User: The target is a DUF7344 domain-containing protein from Natrialbaceae, possibly just one domain of it, and the binder is a 126-residue nanobody.

Target: MDHNDCNSDGSATEAECYFTNLEGSLSTDAILELLTHPYRRAILQYLIDASDETATIDGVTTHLVDRESRQSDDRSDRDRLEIAIIHIHLPMLSEKGIVEYDVRSREIRYRRHEGLEALLGCLRALDST

Starting nanobody: QVQLVESGGGLVQPGGSLRLSCAASGSISRYNLRGWYRQAPGKQRELVAHIAYRGIADYADSVKGRFTISRDNAKNTVYLQMNSLKPEDTAVYYCNEQYESPSGGDGSRWGTGESWGQGTQVTVSS

Predicted complex (target, then binder):
Amino acid sequence: MDHNDCNSDGSATEAECYFTNLEGSLSTDAILELLTHPYRRAILQYLIDASDETATIDGVTTHLVDRESRQSDDRSDRDRLEIAIIHIHLPMLSEKGIVEYDVRSREIRYRRHEGLEALLGCLRALDST
Amino acid sequence: QVQLVESGGGLVQPGGSLRLSCAASGSISRYNLRGWYRQAPGKQRELVAHIAYRGIADYADSVKGRFTISRDNAKNTVYLQMNSLKPEDTAVYYCNEQYESPSGGDGSRWGTGESWGQGTQVTVSS
């Protein structure tokens, strides 16, 4: 069976974590590399939940600040997190074709990938909140 | 861990030039952001310039047009060329690197690993 058959509708069956070879798809190792870092997982979940699969750097940064459960009145800490997102995490995602970042508009567009989303859903359950 | 060693600081007259170097050794990630921060006496440490793994550079407004950051990935070295120096540029200059951390975000700031150099003094005085 050769098709993109990963279901992300919230059903908790084994078929939701299964995916087949996708045309132009990432290798399994590439997907796992992208998903090893909790910040990249949080960025991806934020983008997946966005209604038009786009977000701003400010929105993503705010999301990660809130996830850290840090009360920060220090603008420098937020600025440094934004820098890490722009120059480390987004480039890793972009090099694999998962996001596009437009420096001028400061917008991030997610390029939907069913296999990655299925695995992320499984990993989110392991992170338990 | 990345170890950073700065060099090239010194005393220079206003209008002069200096070139700082920051050599990195140890475990070096291909996704890193290297930069220079500075701290004048009694002031907070502030960003001067940084350069991403792929060579994209950003500058603080106060140094745009006068400072140039560049990198030589073969030598794992980043340079800061400082021209048209002003007394206000007097500070200790610190090299910084942020990099993708093998342990993820736990125990690291910004979701990355981070390293600082020991600093090099730049003094601009007539």
């Amino acid at each position: 069976m050769d098709h993109n058959d990963c279901n992300s509708d919230g059903s908790a069956t084994e078929a939701e974590c299964y995916f087949t070879n996708l045309e132009g798809s990432l290798s399994t190792d590439a997907i796992l590399e992208l998903l090893t870092h909790p910040y990249r997982r949080a960025i991806l979940q934020y983008l997946i939940d966005a209604s038009d699969e786009t977000a701003t750097i400010d929105g993503v940064t705010t999301h990660l600040v809130d996830r850290e459960s840090r009360q920060s009145d220090d603008r420098s800490d937020r600025d440094r997190l934004e820098i890490a997102i722009i120059h480390i995490h987004l480039p890793m995602l972009s090099e694999k074709g998962i996001v596009e970042y437009d420096v001028r508009s400061r917008e991030i567009r997610y390029r939907r990938h069913e296999g990655l989303e299925a695995l992320l859903g499984c990993l989110r359950a392991l992170d338990s909140t | 861990q990345v170890q950073l060693v700065e060099s090239g600081g010194g005393l220079v007259q206003p209008g002069g030039s200096l070139r700082l170097s920051c050599a990195a050794s140890g475990s070096i990630s291909r996704y890193n952001l290297r930069g220079w921060y500075r701290q004048a006496p009694g002031k907070q440490r502030e960003l001067v310039a940084h350069i991403a793994y792929r060579g994209i550079a950003d500058y603080a407004d106060s140094v745009k047009g006068r400072f140039t950051i560049s990198r030589d990935n073969a030598k794992n070295t980043v340079y800061l060329q400082m021209n048209s120096l002003k007394p206000e540029d007097t500070a200790v200059y610190y090299c910084n690197e942020q990099y993708e951390s093998p342990s993820g975000g736990d125990g690291s700031r910004w979701g990355t690993g981070e390293s600082w150099g020991q600093g090099t003094q730049v003094t601009v005085s007539s």

Which site is involved?

Reply: A mostly helical surface, taking in target residues T36 to R40 and D77 to E95, plus nearby R70, Y101 and V103. Numbering is sequential along each chain, with no antibody scheme. All structures and outcomes here are computed, not measured. The starting nanobody, our first parent sequence, has no reliably modelled binding position.

User: What happens with Y31→S in the binder's CDR1, plus G104→R and G111→P in CDR3?

Reply: The result is a predicted loss. Neither parent nor mutant docks convincingly, so there are no contacts to explain it.

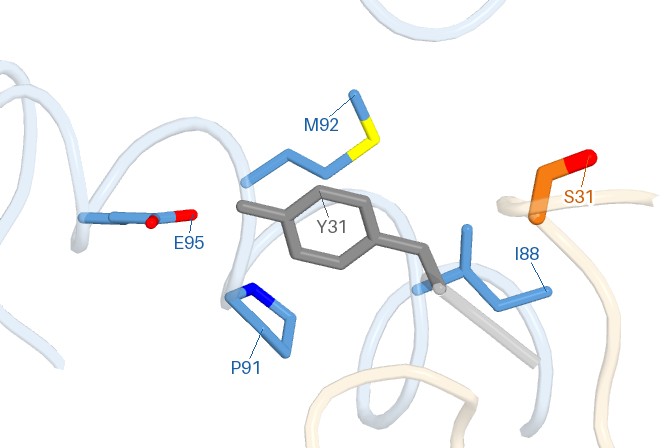
Y31→S near target I88, P91, M92 and E95, with the old side chain gray, the new one orange and target residues blue, as in all close-ups. Here and below, any dashes link polar atoms that lie close in one sampled model; the text goes by what most predictions agree on, which may be fewer bonds.

User: And Y31→K with E114→L in CDR3?

Reply: Again a predicted loss. Adding a positive charge and removing a negative one leaves the placement uncertain.

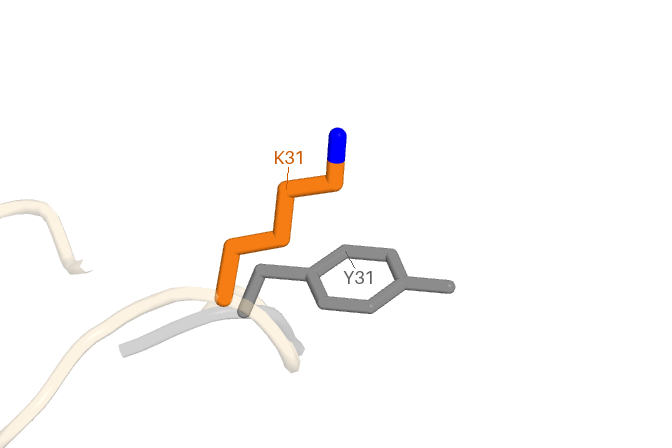
Y31→K, with no target residue close enough to draw.

User: What about Y31→N, R54→P in CDR2, and E100→V and R109→T in CDR3?

Reply: These give a predicted loss, still without a trustworthy pose to interpret. The starting sequence remains the parent.

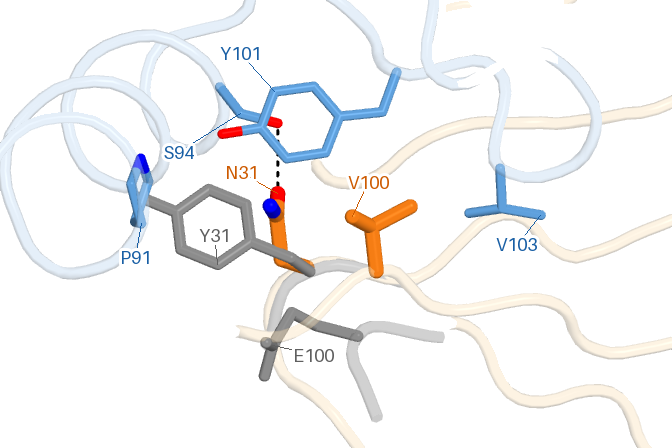
E100→V and Y31→N, with target P91, S94, Y101 and V103.

User: How do A52→G in CDR2 and E100→D fare?

Reply: They bring a predicted gain and become the parent sequence. A defined pose appears, in which binder D100 forms a salt bridge with target R40 and rests against M92, while G52 grazes target H87. The shorter acid may position its charge better, though the glycine could also contribute by making room.

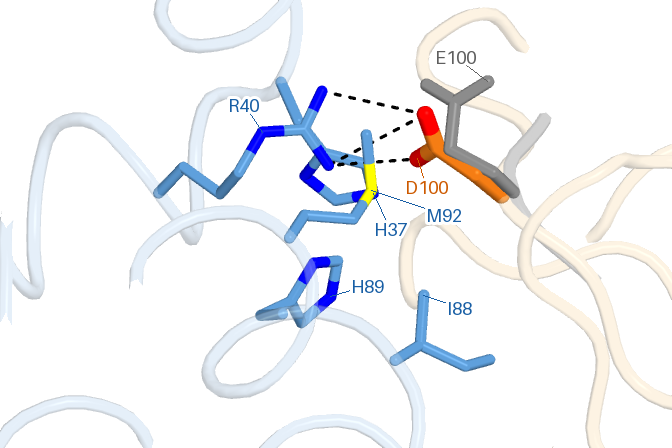
E100→D, with target H37, R40, I88, H89 and M92.

User: Suppose Y31→F and L33→I in CDR1 accompany D100→E and G111→A.

Reply: That is a predicted loss, and the pose becomes uncertain again. In the parent, Y31 hydrogen-bonds to target E95, L33 touches H87, D100 pairs with R40, and the G111 backbone bonds to H37. Phenylalanine lacks tyrosine's hydroxyl and glutamate lengthens the acid, but no single replacement can be blamed.

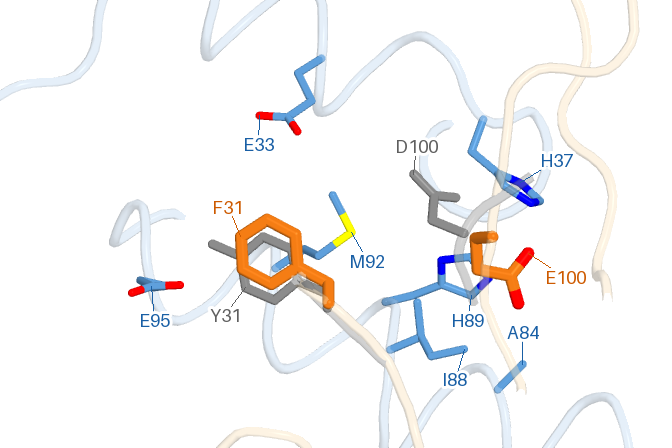
D100→E and Y31→F, with target E33, H37, I88, M92 and E95.

User: What do S108→A and W110→S do in CDR3?

Reply: They cause a large predicted loss, with no dependable pose. S108 has no lasting contact in the parent, whereas W110 lies against target D77 and R80. Removing that broad ring is the likelier cause.

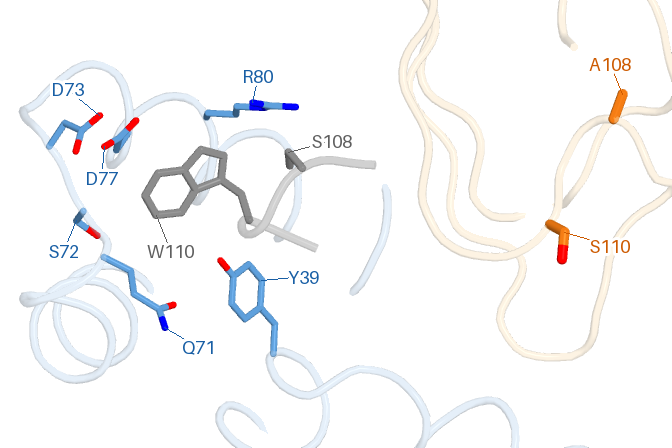
W110→S and S108→A, with target Y39, D77 and R80.

User: How about R54→W and I56→V in CDR2?

Reply: A predicted loss follows. Both original residues only skim the target. W54 now covers target I88, P91 and M92 and hydrogen-bonds to E95, while V56 makes a backbone bond to H87. But the binder shifts, and despite new links to target E33 and H37, it gives up the D100 bridge to R40 and Y31's bond to E95. The added contacts seem not to repay those displaced.

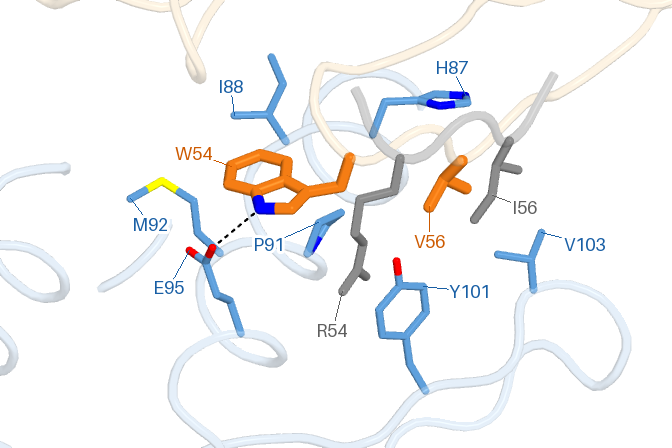
R54→W and I56→V, with target H87, I88, P91, M92 and E95.

User: And G52→P with T112→G in CDR3?

Reply: This pair is also a predicted loss. Proline grazes target H87 much as glycine does. G112 gains a backbone bond to target H37 but lacks threonine's packing against I88, and binder H50 and P102 lose contact with H87 and T36. Thinner packing may be the cost.

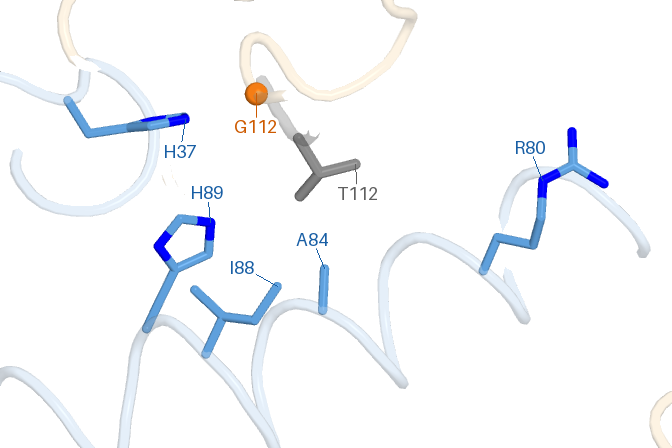
T112→G, with target H37, R80, A84, I88 and H89.

User: What comes of R109→L and G111→Y?

Reply: The prediction is essentially unchanged, so the parent stays. Where R109 only brushes target Y39, L109 bonds to it through the backbone and touches E68, R70 and D77. However, Y111 lacks glycine's backbone bond to target H37, binder H50 leaves H87, and E114 loses its salt bridge to R80. These effects plausibly cancel.

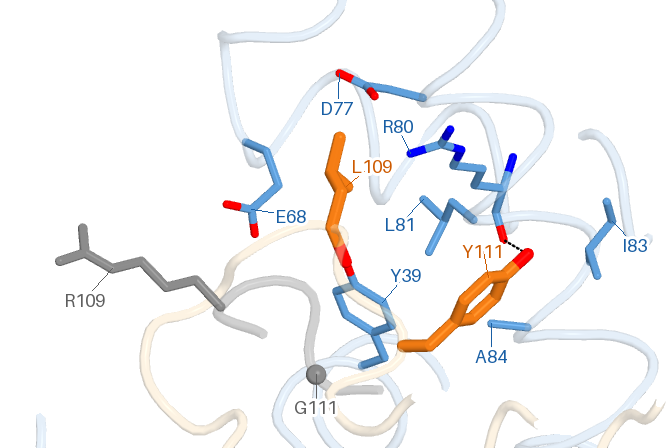
R109→L and G111→Y, with target Y39, E68, D77 and R80.

User: What about L33→V with W110→Y?

Reply: Together they yield a predicted gain and are carried forward. L33 touches only target H87, while the shorter, branched V33 fits against I83, H87 and I88. Y110 keeps a ring against target D77 and R80 and adds hydrogen bonds to both. Either could help.

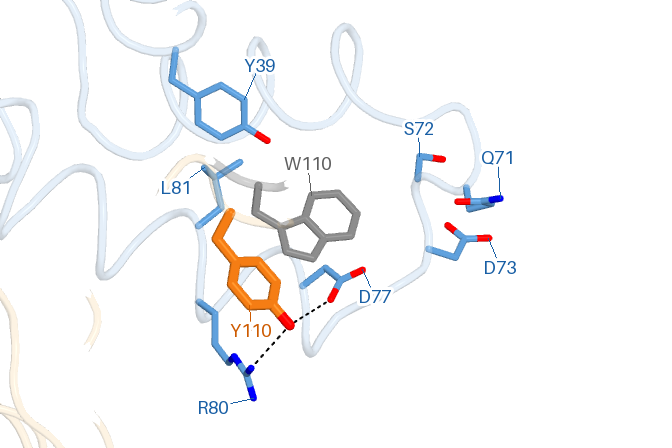
W110→Y, with target Y39, D77, R80 and L81.

User: And I56→Y combined with the reversal Y110→W?

Reply: There is no clear predicted change, and the parent is kept. Y56 extends isoleucine's contact with target H87 to V103. W110 trades tyrosine's hydrogen bonds for one to the D77 backbone and reaches L81, while binder V33 loses I88. Either ring appears workable at 110.

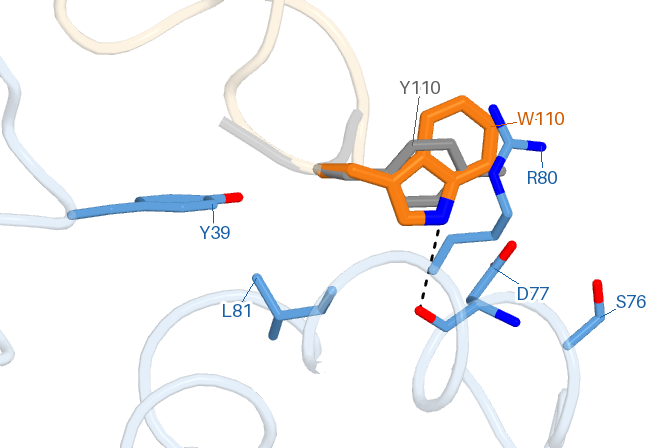
Y110→W, with target Y39, D77, R80 and L81.

User: How does a mutant with R30→Y in CDR1, and Q98→R and G104→F in CDR3, compare?

Reply: It suffers a large predicted loss and no longer docks reliably. Tyrosine cannot keep R30's salt bridge to target E95. Q98 lies just at the edge of target R80, I83, A84 and I88, where arginine might crowd the interface or repel R80. G104 has no stable contact to lose. The causes cannot be separated.

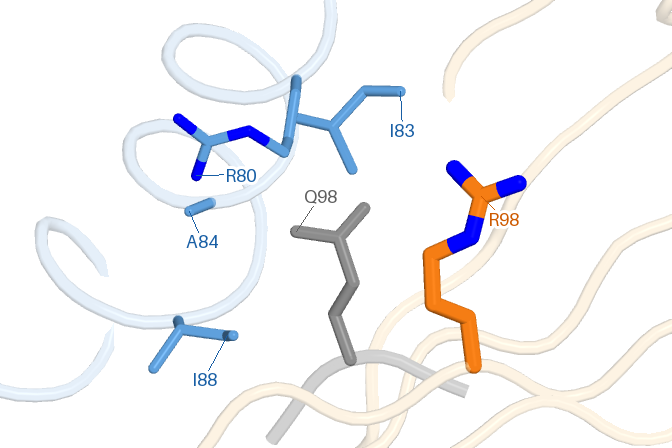
Q98→R, with target R80, I83, A84 and I88.

User: Consider Y31→H, V33→F, D100→N and R109→S.

Reply: The predicted loss is large, and the pose moves. H31 keeps tyrosine's contacts with target M92 and E95 but loses I88 and P91. Bulky F33 adds A84, perhaps pushing the binder aside. Neutral N100 reduces the R40 salt bridge to a hydrogen bond, and S109 loses the backbone bond that R109 makes to Y39 in this parent.

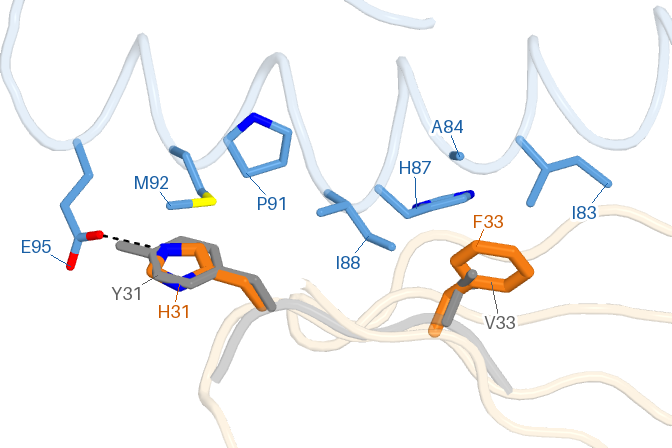
Y31→H and V33→F, with target I83, A84, H87, I88, M92 and E95.

User: What about Y31→I, I56→L and R109→K?

Reply: This mutant shows a predicted gain and becomes the parent sequence. I31 keeps nonpolar contact with target I88 and M92 but gives up P91 and the E95 hydrogen bond, both of which binder Y53 picks up. L56 reaches target V103 as well as H87, and K109 forms a salt bridge with D77. The improvement may be shared among them.

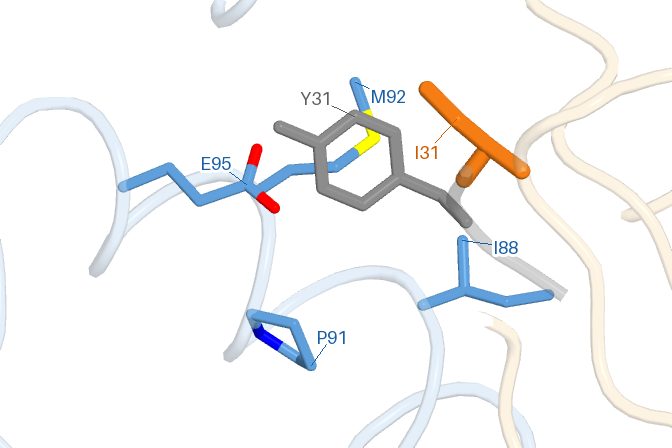
Y31→I, with target I88, P91, M92 and E95.

User: And Y53→F in CDR2, with G105→S, G107→Y and S108→N in CDR3?

Reply: Another predicted gain results, and all four are kept. F53 stays on target P91 but loses E95. None of the three original CDR3 residues holds a steady contact; now Y107 lies across target H37, P38 and Y39, N108 brushes Y39, and S105 remains free. The new aromatic packing is the likeliest contributor, though it is not isolated.

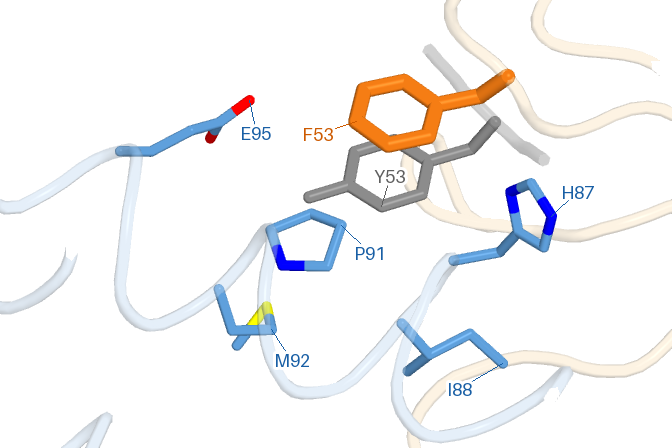
Y53→F, with target H87, I88, P91, M92 and E95.

User: What happens with R30→S, R54→G and L56→R?

Reply: They produce a large predicted loss. In this parent both arginines form salt bridges with target E95, and R54 also hydrogen-bonds to Y101; their replacements do neither. R56 keeps target V103 but leaves H87. The binder shifts, with F53 losing P91 and both Y107 and K109 losing contacts with Y39.

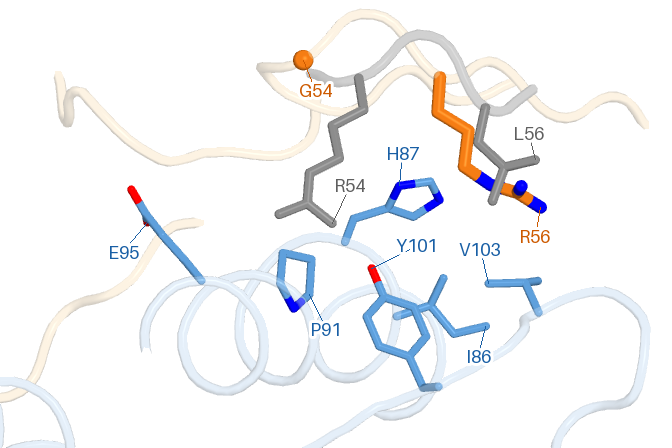
L56→R and R54→G, with target H87, P91, E95, Y101 and V103.

User: And R54→S with L56→M?

Reply: The prediction holds about level, so the parent stays. S54 loses the links to target E95 and Y101, while methionine preserves leucine's packing on H87 and V103. R54 therefore looks dispensable here, suggesting that the previous loss owes more to R30→S, L56→R or glycine's flexibility.

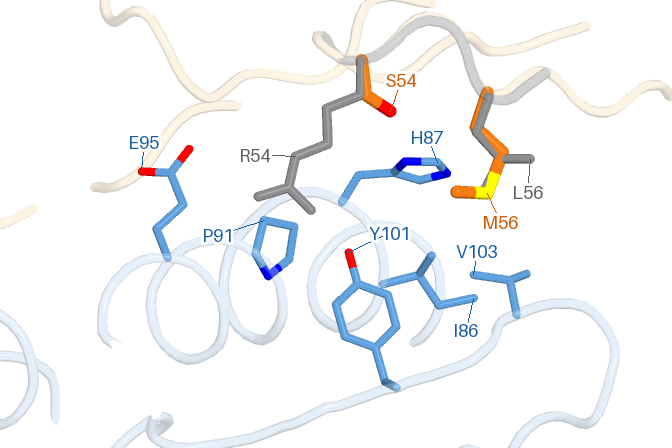
L56→M and R54→S, with target H87, E95, Y101 and V103.

User: Which design is best overall?

Reply: The parent sequence that incorporates Y53→F, G105→S, G107→Y and S108→N. It represents a large predicted gain over the start and has a confidently modelled interface.

Its sequence: QVQLVESGGGLVQPGGSLRLSCAASGSISRINVRGWYRQAPGKQRELVAHIGFRGLADYADSVKGRFTISRDNAKNTVYLQMNSLKPEDTAVYYCNEQYDSPSGSDYNKYGTGESWGQGTQVTVSS

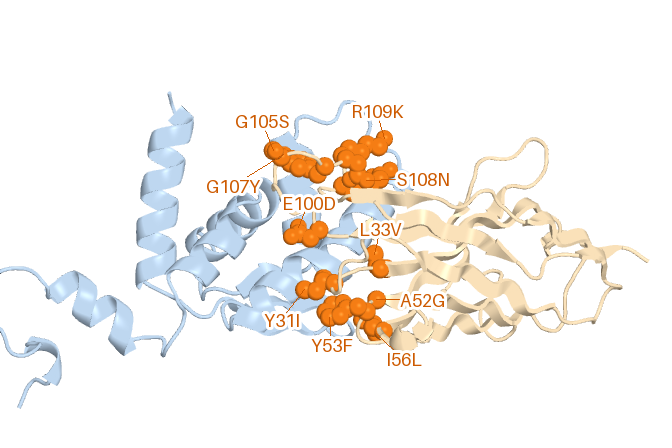
The final complex, with the target pale blue, the binder pale orange and side chains differing from the start as orange spheres.

User: So what does this target want from a binder?

Reply: The predictions favor nonpolar packing along the target's I83 to M92 stretch, bordered by complementary charges. Binder I31 and V33 supply compact side chains around I88, supported by T112. H50 meets I83 and H87, F53 covers P91, and leucine or methionine at 56 spans H87 and V103.

The favored charge pairs are binder D100 with target R40, R30 with E95, K109 with D77, and E114 with R80, while R54 seems optional. CDR3 also offers an aromatic ring at 110 against D77 and R80, a tyrosine at 107 over H37 to Y39, and a backbone bond from G111 to H37. Framework Y37 adds packing on target R80.

Predicted losses accompany removing R30 or the ring at 110, lengthening or neutralizing D100, adding bulk at 33 or 54, and placing arginine at 56 or 98. Since every mutant combines replacements, these preferences are inferences, but they argue against adding contacts at the expense of the established pose.